A binder on the exposed face of a β-sheet has to cover nonpolar side chains while satisfying the polar and charged groups among them. The site on this target, a YaeQ family protein, posed that problem: its strands and loops presented methionine, isoleucine, leucine and tyrosine alongside serine, glutamines and several acidic residues.

Target sequence: MALTATVRRAELQISDMDRGYYANHSLTLAQHPSETDERLMVRLLAFALFADDRLEFGRGLSNDDEPDLWRRDYTGDPDLWIDLGQPDESRVRKACNRSREAVVIGYGGQATETWWKKQANALGRQRNLRVLELDSQATEALGALIQRGMRFDVIIQDGEVQMLADQGNVTLTPIVRQAPAE

Starting minibinder, 72 residues: MKEKFKKAFIALEKELAPIDPRFGKFAYRLRFDVLASDDKEKMKKIIESIISVLKRAGVDSSKFEKLLKALN

Structure prediction before any mutation:
Amino acid sequence: MALTATVRRAELQISDMDRGYYANHSLTLAQHPSETDERLMVRLLAFALFADDRLEFGRGLSNDDEPDLWRRDYTGDPDLWIDLGQPDESRVRKACNRSREAVVIGYGGQATETWWKKQANALGRQRNLRVLELDSQATEALGALIQRGMRFDVIIQDGEVQMLADQGNVTLTPIVRQAPAE
Amino acid sequence: MKEKFKKAFIALEKELAPIDPRFGKFAYRLRFDVLASDDKEKMKKIIESIISVLKRAGVDSSKFEKLLKALN
């Protein structure tokens, strides 16, 4: 018996005042049975943080050639590659080599903190890498807001993200562990 | 037309700040983005954003809905 994904629909009204980006996005996400509610909502948050008319979710569930989210230019080459969680050094190097900019969004509390302590020196050599860490209480709270159909107003100002919904609100400021070099 | 936007956002900031200072700051910053824009499509998206937040907060959005129609 094959396990089937749960279809989640999300409407995001995004006001990113740090980038001057304002848009409404209607998204359909497939949640694989092994994917936690927290991870799915972190995918949605990542979409909001880097929202762009060409930003796409990868096909999901570990594809060596695809990120969790990416943006590709006209020729099909990645100009933004986003991985969630704790990718190993080899995976991060691949992302940085294949894309103009690479992003790792770490979440999961102690696991991400341990990962960062281990990886920081090696990852610091990558000039086009951004590493963000999300507060575990915030990502857990965000996971608790999951519904089959969701609607969020997203306000980003001065690095702070407000995810506002009828069922609850989550506010967090991603920690910037590493930013791309000039 | 931009004077009407300026006045609407200033009034909105005064209305929202007592309810939630973050919404007041939101209205304040959106005013500058609207006034700086020469792009009608960007102006529409900014107005749509504030309308959505106003409806969530239970605040009358009709003035901004009229401004949105005026941009078409």
């Amino acid at each position: 018996m094959a396990l089937t994904a749960t279809v989640r629909r999300a409407e995001l009204q995004i006001s990113d005042m740090d980038r001057g980006y304002y848009a409404n996005h209607s998204l359909t996400l497939a949640q694989h049975p092994s994917e936690t509610d927290e991870r799915l909502m972190v995918r949605l948050l990542a979409f909001a943080l880097f929202a762009d008319d060409r930003l796409e979710f990868g096909r999901g569930l570990s594809n060596d050639d695809e990120p969790d989210l990416w943006r590709r230019d006209y020729t099909g080459d990645p100009d933004l590659w986003i991985d969630l969680g704790q990718p190993d050094e080899s995976r991060v190097r691949k992302a940085c080599n294949r894309s103009r900019e690479a992003v790792v969004i770490g979440y999961g509390g102690q696991a991400t903190e341990t990962w960062w302590k281990k990886q920081a020196n090696a990852l610091g050599r990558q000039r086009n890498l951004r590493v963000l860490e999300l507060d575990s209480q915030a990502t857990e709270a965000l996971g608790a807001l999951i519904q089959r159909g969701m609607r969020f107003d997203v306000i980003i100002q001065d690095g702070e993200v407000q995810m506002l919904a009828d069922q609850g609100n989550v506010t967090l400021t991603p920690i910037v562990r590493q930013a791309p070099a000039e | 037309m931009k004077e009407k936007f300026k006045k609407a956002f200033i009034a909105l900031e005064k209305e929202l700040a007592p309810i939630d200072p973050r919404f007041g700051k939101f209205a304040y910053r959106l005013r500058f983005d609207v006034l700086a824009s020469d792009d009608k499509e960007k102006m529409k998206k900014i107005i749509e954003s504030i309308i959505s937040v106003l409806k969530r907060a239970g605040v009358d959005s009709s003035k901004f809905e009229k401004l949105l129609k005026a941009l078409n």

All structures and binding effects described here were predicted by computation, and none was measured. The binder met the target with its second and third helices. Each round applied one or more substitutions to the best design so far, called the reference, and compared the variant with it.

Round 1 combined Phe23→Val + Lys25→Gln + Asp33→Arg + Ser49→Leu. In the starting binder, Phe23 rested on target Leu164, and Lys25 lay against target Gln157 and formed a salt bridge with Asp158. Binder Asp33 hydrogen-bonded to target Tyr22, and binder Ser49 to target Gln13 and Ser15. The variant was strongly disfavored by the calculation. It could not be placed reliably on the target, so its contacts were unknown, and no single substitution could be blamed.

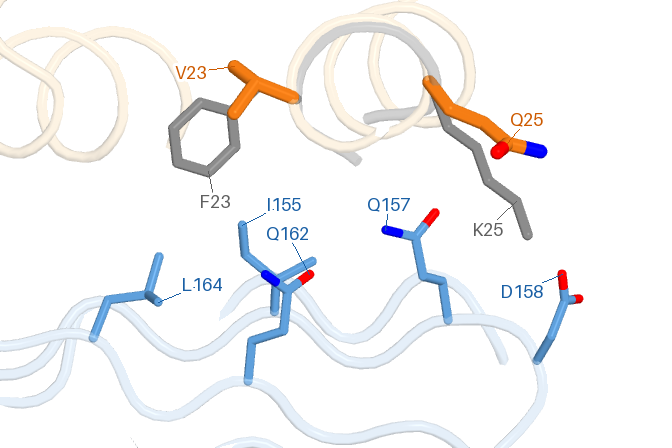
Lys25→Gln + Phe23→Val, overlaid on the earlier pose near target Gln157, Asp158 and Leu164, with old side chains gray, new ones orange and target residues blue. Here and below, any dashes link polar atoms that lie close in one sampled model; the discussion ignores those that don't recur across predictions.

Round 2 made Ser49→Phe alone, replacing the helix 3 hydroxyl that bonded to target Gln13 and Ser15. This design was predicted to bind much more weakly, and the start remained the reference. The ring spread across target residues 13–15 and 153–155, and binder Glu48 gained a backbone hydrogen bond with target Gln13, but the serine's bonds were gone. Broader contact probably could not repay the cost of covering polar groups with a bulky, nonpolar ring.

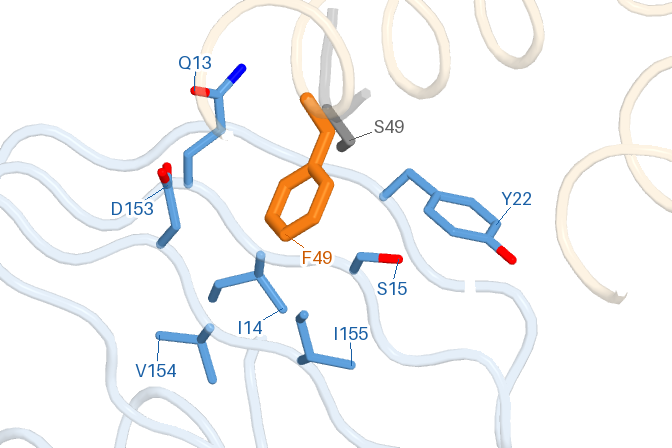
Ser49→Phe beside target Gln13, Ile14, Ser15, Asp153, Val154 and Ile155.

Round 3 introduced Lys42→Tyr in helix 3, where the lysine hydrogen-bonded to the backbone of target Gly20 and leaned on Tyr22. The variant was predicted to bind much more tightly and became the reference. Binder Tyr42 preserved those interactions and also settled against target Gly20. A rigid ring likely covered this patch better than a flexible lysine and lost less freedom on binding, while still offering a hydrogen-bonding group.

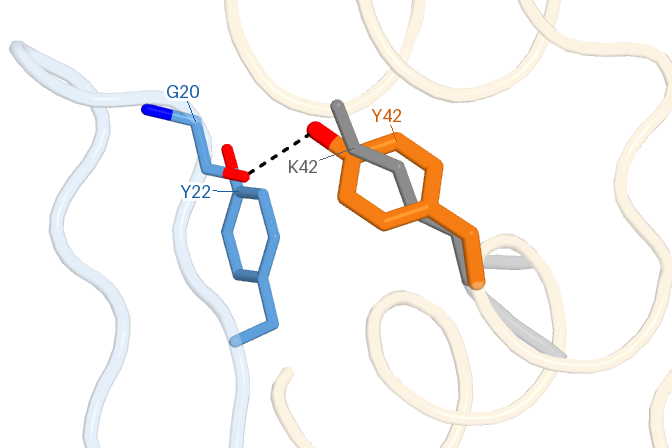
Lys42→Tyr with target Gly20 and Tyr22.

Round 4 tested Phe26→Tyr, on a helix 2 ring that sat over target Ser15, Met17 and Ile155. The substitution was predicted to be harmless but brought no gain, and it was not kept. Tyrosine covered the same residues and hydrogen-bonded to target Ser15, while binder Ser49 lost its own bond to that serine. One polar partner had apparently just displaced another.

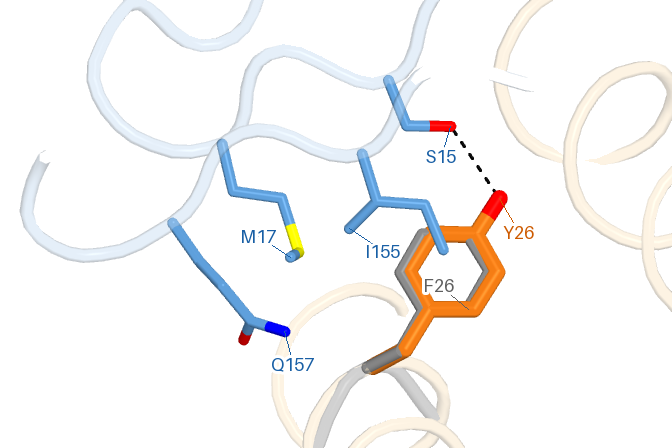
Phe26→Tyr with target Ser15, Met17 and Ile155.

Round 5 joined Arg22→Lys + Lys25→Tyr + Tyr42→Lys + Glu48→Gln. Binder Arg22 had paired with target Glu160, touched Gln162 and hydrogen-bonded to Thr171. Binder Lys25 had engaged target Gln157 and Asp158, Tyr42 had covered target Gly20 and Tyr22, and Glu48 had only grazed target Gln13. The calculation strongly disfavored the set. Lys22 retained only its salt bridge, Tyr25 lacked the pairing with target Asp158, Lys42 no longer lay against target Gly20, and Gln48 made no lasting contact. Binder Arg29 also lost its bridge to target Asp18. Undoing round 3 plausibly contributed, although the effects could not be separated.

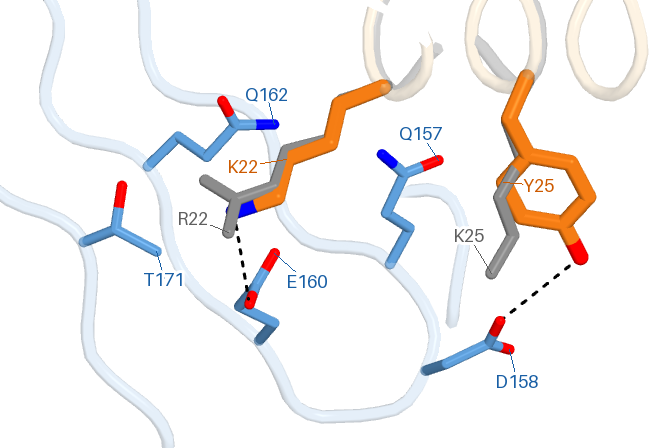
Arg22→Lys + Lys25→Tyr near target Gln157, Asp158, Glu160, Gln162 and Thr171.

Round 6 made Lys45→Arg, at a helix 3 residue resting against target Tyr22. Predicted binding was essentially unchanged, so the reference kept lysine. Arginine touched the same tyrosine and found no new partner, suggesting that either long, positive side chain could serve here.

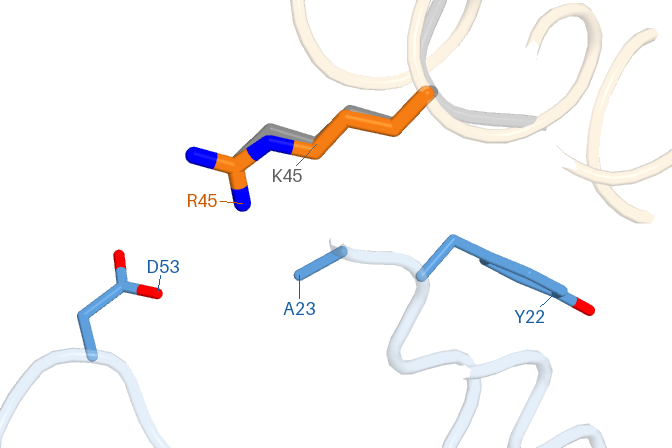
Lys45→Arg near target Tyr22, Ala23 and Asp53.

Round 7 tried Arg29→Met in helix 2. The arginine lay along target Met17, hydrogen-bonded to its backbone, and formed salt bridges with the target's loop residues Asp18 and Asp158. The substitution was predicted to be very harmful. Methionine kept the nonpolar contact with Met17 but none of the polar ones, and binder Arg22 lost its bridge to target Glu160. The acidic loops seemed to need the charged tip of arginine as well as its hydrocarbon stem.

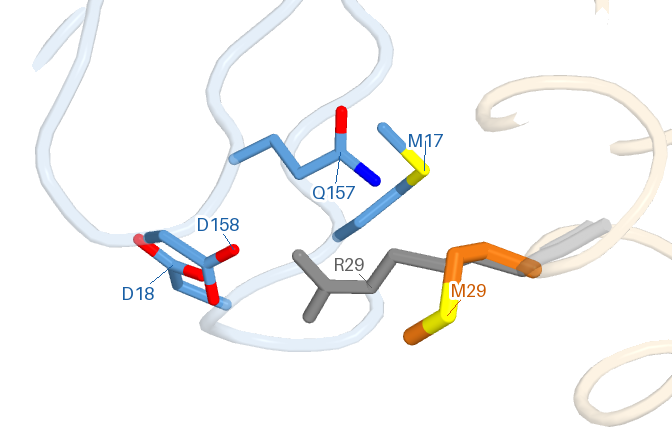
Arg29→Met with target Met17, Asp18 and Asp158.

Round 8 isolated Arg22→Lys, at the residue that reached target Glu160, Gln162 and Thr171. The calculation rated it about even with the reference, which stayed in place. Lysine held the salt bridge to Glu160 and gave up the other contacts, which suggested that charge mattered more here than the particular shape of arginine.

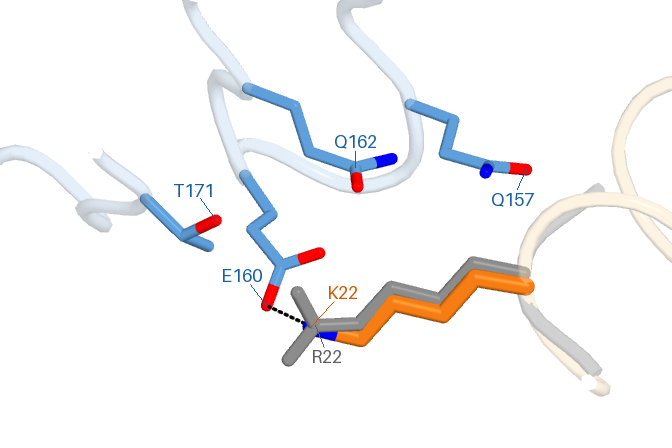
Arg22→Lys with target Glu160, Gln162 and Thr171.

Round 9 examined Lys25→Leu, removing the amine that paired with target Asp158 from a side chain lying against Gln157. The variant was predicted to bind more weakly and was set aside. Leucine still touched target Gln157 but could form no salt bridge, and the bridge from binder Arg22 to target Glu160 also disappeared. Less positive charge facing this acidic region was the likely cause.

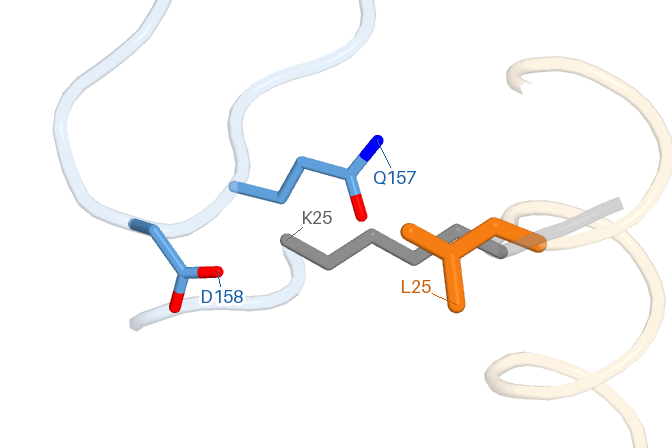
Lys25→Leu beside target Gln157 and Asp158.

Round 10 made Ala57→Ile, at a helix 3 position with no persistent target contact. It was predicted to be helpful, and the variant became the reference. Isoleucine did not engage the target consistently either, so the contacts did not explain the gain. Better packing within the binder was one untested possibility.

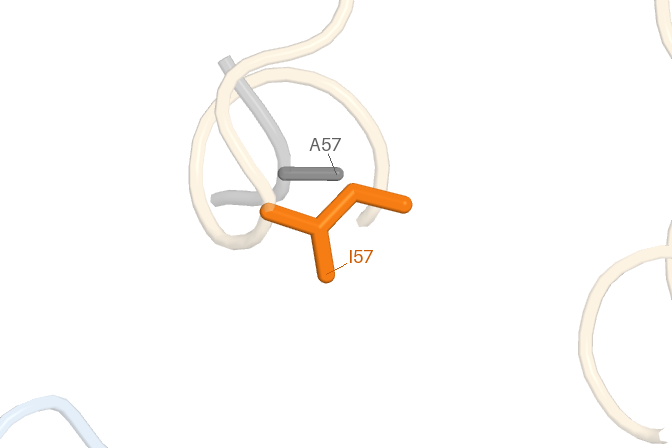
Ala57→Ile, with no target residue near enough to be drawn.

Round 11 introduced Phe23→Asp in helix 2, where the ring now lay on target Ile155 and Leu164. The design was predicted to bind far more weakly, and no trustworthy bound arrangement emerged. A short carboxylate probably could neither cover those nonpolar side chains nor shed its water cheaply beside them.

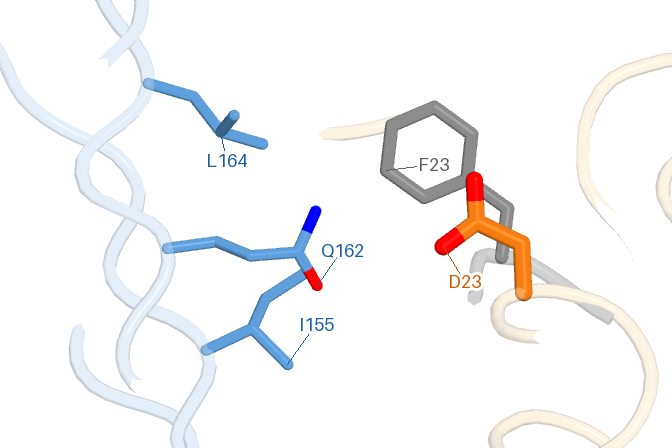
Phe23→Asp, overlaid on the earlier pose near target Ile155, Gln162 and Leu164.

Round 12 combined Phe5→Leu + Leu12→Ile + Arg22→Lys + Phe26→Trp. The first two positions, in helix 1, had no regular contact with the target. Binder Arg22 paired with target Glu160, touched Gln162 and made a backbone hydrogen bond with Gln157, while binder Phe26 covered target Ser15, Met17 and Ile155. The combination was favored by the calculation, and all four substitutions entered the reference. Leu5 and Ile12 stayed out of the interface, Lys22 reproduced the arginine's contacts, and Trp26 added a hydrogen bond to target Ser15 while covering the same patch. The larger ring was a plausible contributor, but it was not tested alone, and round 4 had shown that a bond to Ser15 need not help.

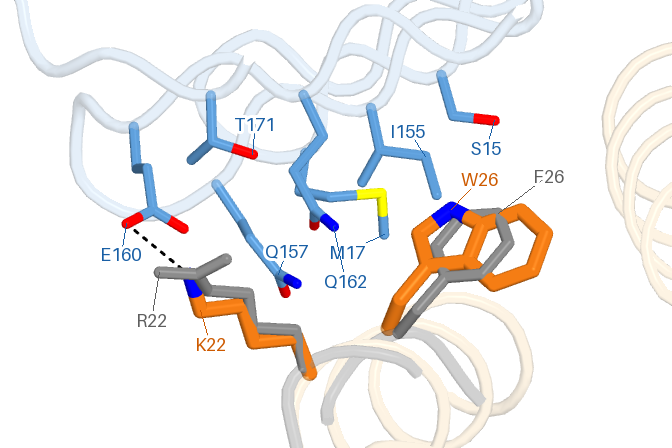
Arg22→Lys + Phe26→Trp with target Ser15, Met17, Ile155, Gln157, Glu160 and Gln162.

Round 13 brought together Arg29→Tyr + Asp33→Tyr + Ile46→Trp + Ser52→Leu. Binder Arg29 had bridged target Asp18 and Asp158 beside Met17, binder Asp33 and Ile46 had contacted target Tyr22, and binder Ser52 had hydrogen-bonded to target Arg151 and Asp153. Together the substitutions were predicted to be very harmful. The binder shifted, with Tyr29 on target Met17, Tyr33 on target Gly20 and Tyr22, Trp46 across target residues 13–15, 22 and 23, and Leu52 on target Arg151. New contacts appeared elsewhere, including binder Lys45 with target Asn24, but the replaced residues' polar bonds vanished, as did the bridge from binder Lys25 to target Asp158. The added bulk may have pushed the helices away from their polar partners.

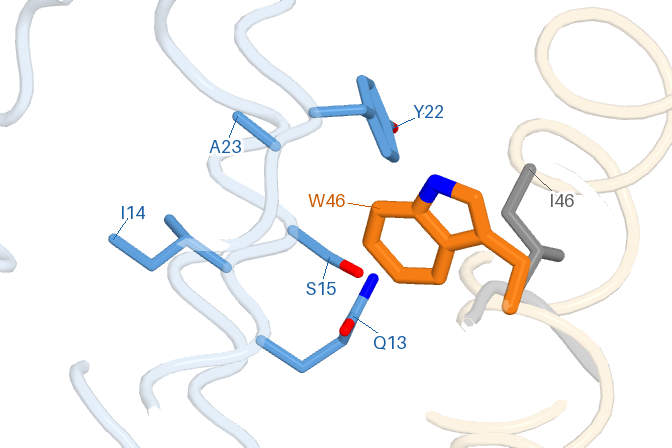
Ile46→Trp, with the old binder overlaid on the new pose, near target Gln13, Ile14, Ser15, Tyr22 and Ala23.

Round 14 tested Arg56→Tyr in helix 3. The arginine formed salt bridges with target Asp153 and Asp166, hydrogen-bonded to the backbones of target Arg151 and Leu164, and lay on Leu164 and Ala165, though it also sat near the positive charge of Arg151. The variant was predicted to bind much more weakly. Tyrosine stayed on Leu164 and Ala165 and bonded to the latter's backbone, but the salt bridges were lost, and binder Lys22 left target Gln162. Attraction to the aspartates had apparently outweighed any repulsion between the arginines.

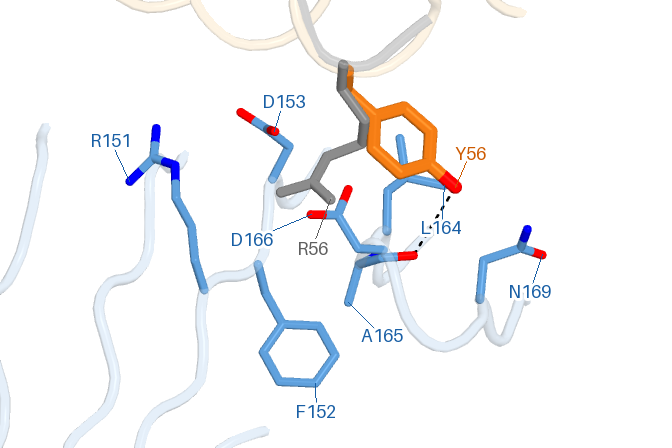
Arg56→Tyr among target Arg151, Asp153, Leu164, Ala165 and Asp166.

Round 15 made Trp26→Gln, replacing the ring that covered target Ser15, Met17 and Ile155 and hydrogen-bonded to Ser15. The calculation disfavored it, and tryptophan stayed. Glutamine reached Met17 and Ile155 but not Ser15. Binder Lys22 lost its backbone bond with target Gln157, while binder Arg56 came to rest against target Asp153. A flexible amide was probably a poorer cover for this patch than an aromatic ring.

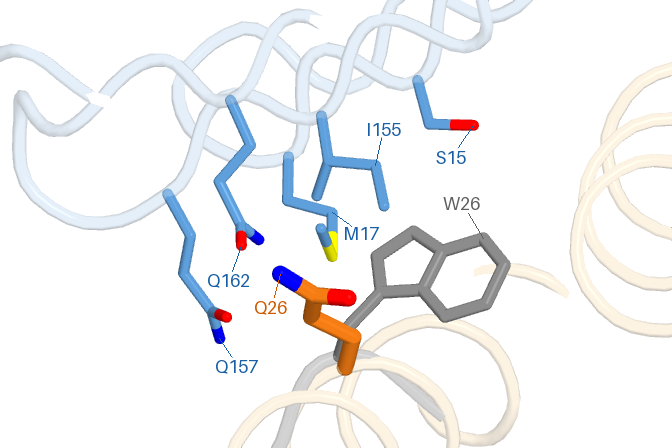
Trp26→Gln with target Ser15, Met17, Ile155 and Gln157.

The best design of the series was the one from round 12, carrying Phe5→Leu + Leu12→Ile + Arg22→Lys + Phe26→Trp + Lys42→Tyr + Ala57→Ile. It was predicted to bind much more tightly than the start, and its interface was modelled with confidence.

Final sequence: MKEKLKKAFIAIEKELAPIDPKFGKWAYRLRFDVLASDDKEYMKKIIESIISVLKRIGVDSSKFEKLLKALN

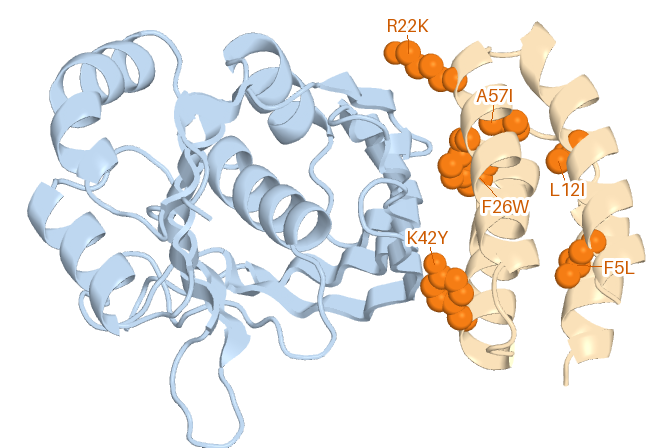
The whole final complex, with the target pale blue, the binder pale orange and side chains that differ from the start as orange spheres.

Overall, the predictions favored a binder that combined aromatic cover with positive charge. The favored rings were Phe23 over target Ile155 and Leu164, an aromatic residue at binder position 26 over target Met17 and Ile155, and Tyr42 against target Gly20 and Tyr22, which gave the clearest single gain. The favored charges were Arg29 toward target Asp18 and Asp158, Lys25 toward target Asp158, Arg56 toward target Asp153 and Asp166, and either lysine or arginine at binder position 22 toward target Glu160. A small hydrogen-bonding serine suited binder position 49, and isoleucine was preferred at 57 for reasons the interface did not reveal. Binder Asp33, Ile46 and Ser52 were changed only in groups, so their individual needs remained open. The predictions argued against putting an acid on the nonpolar patch, removing the positive charges that faced the aspartates, or trading polar bonds for bulk, even when the larger side chain touched more of the target.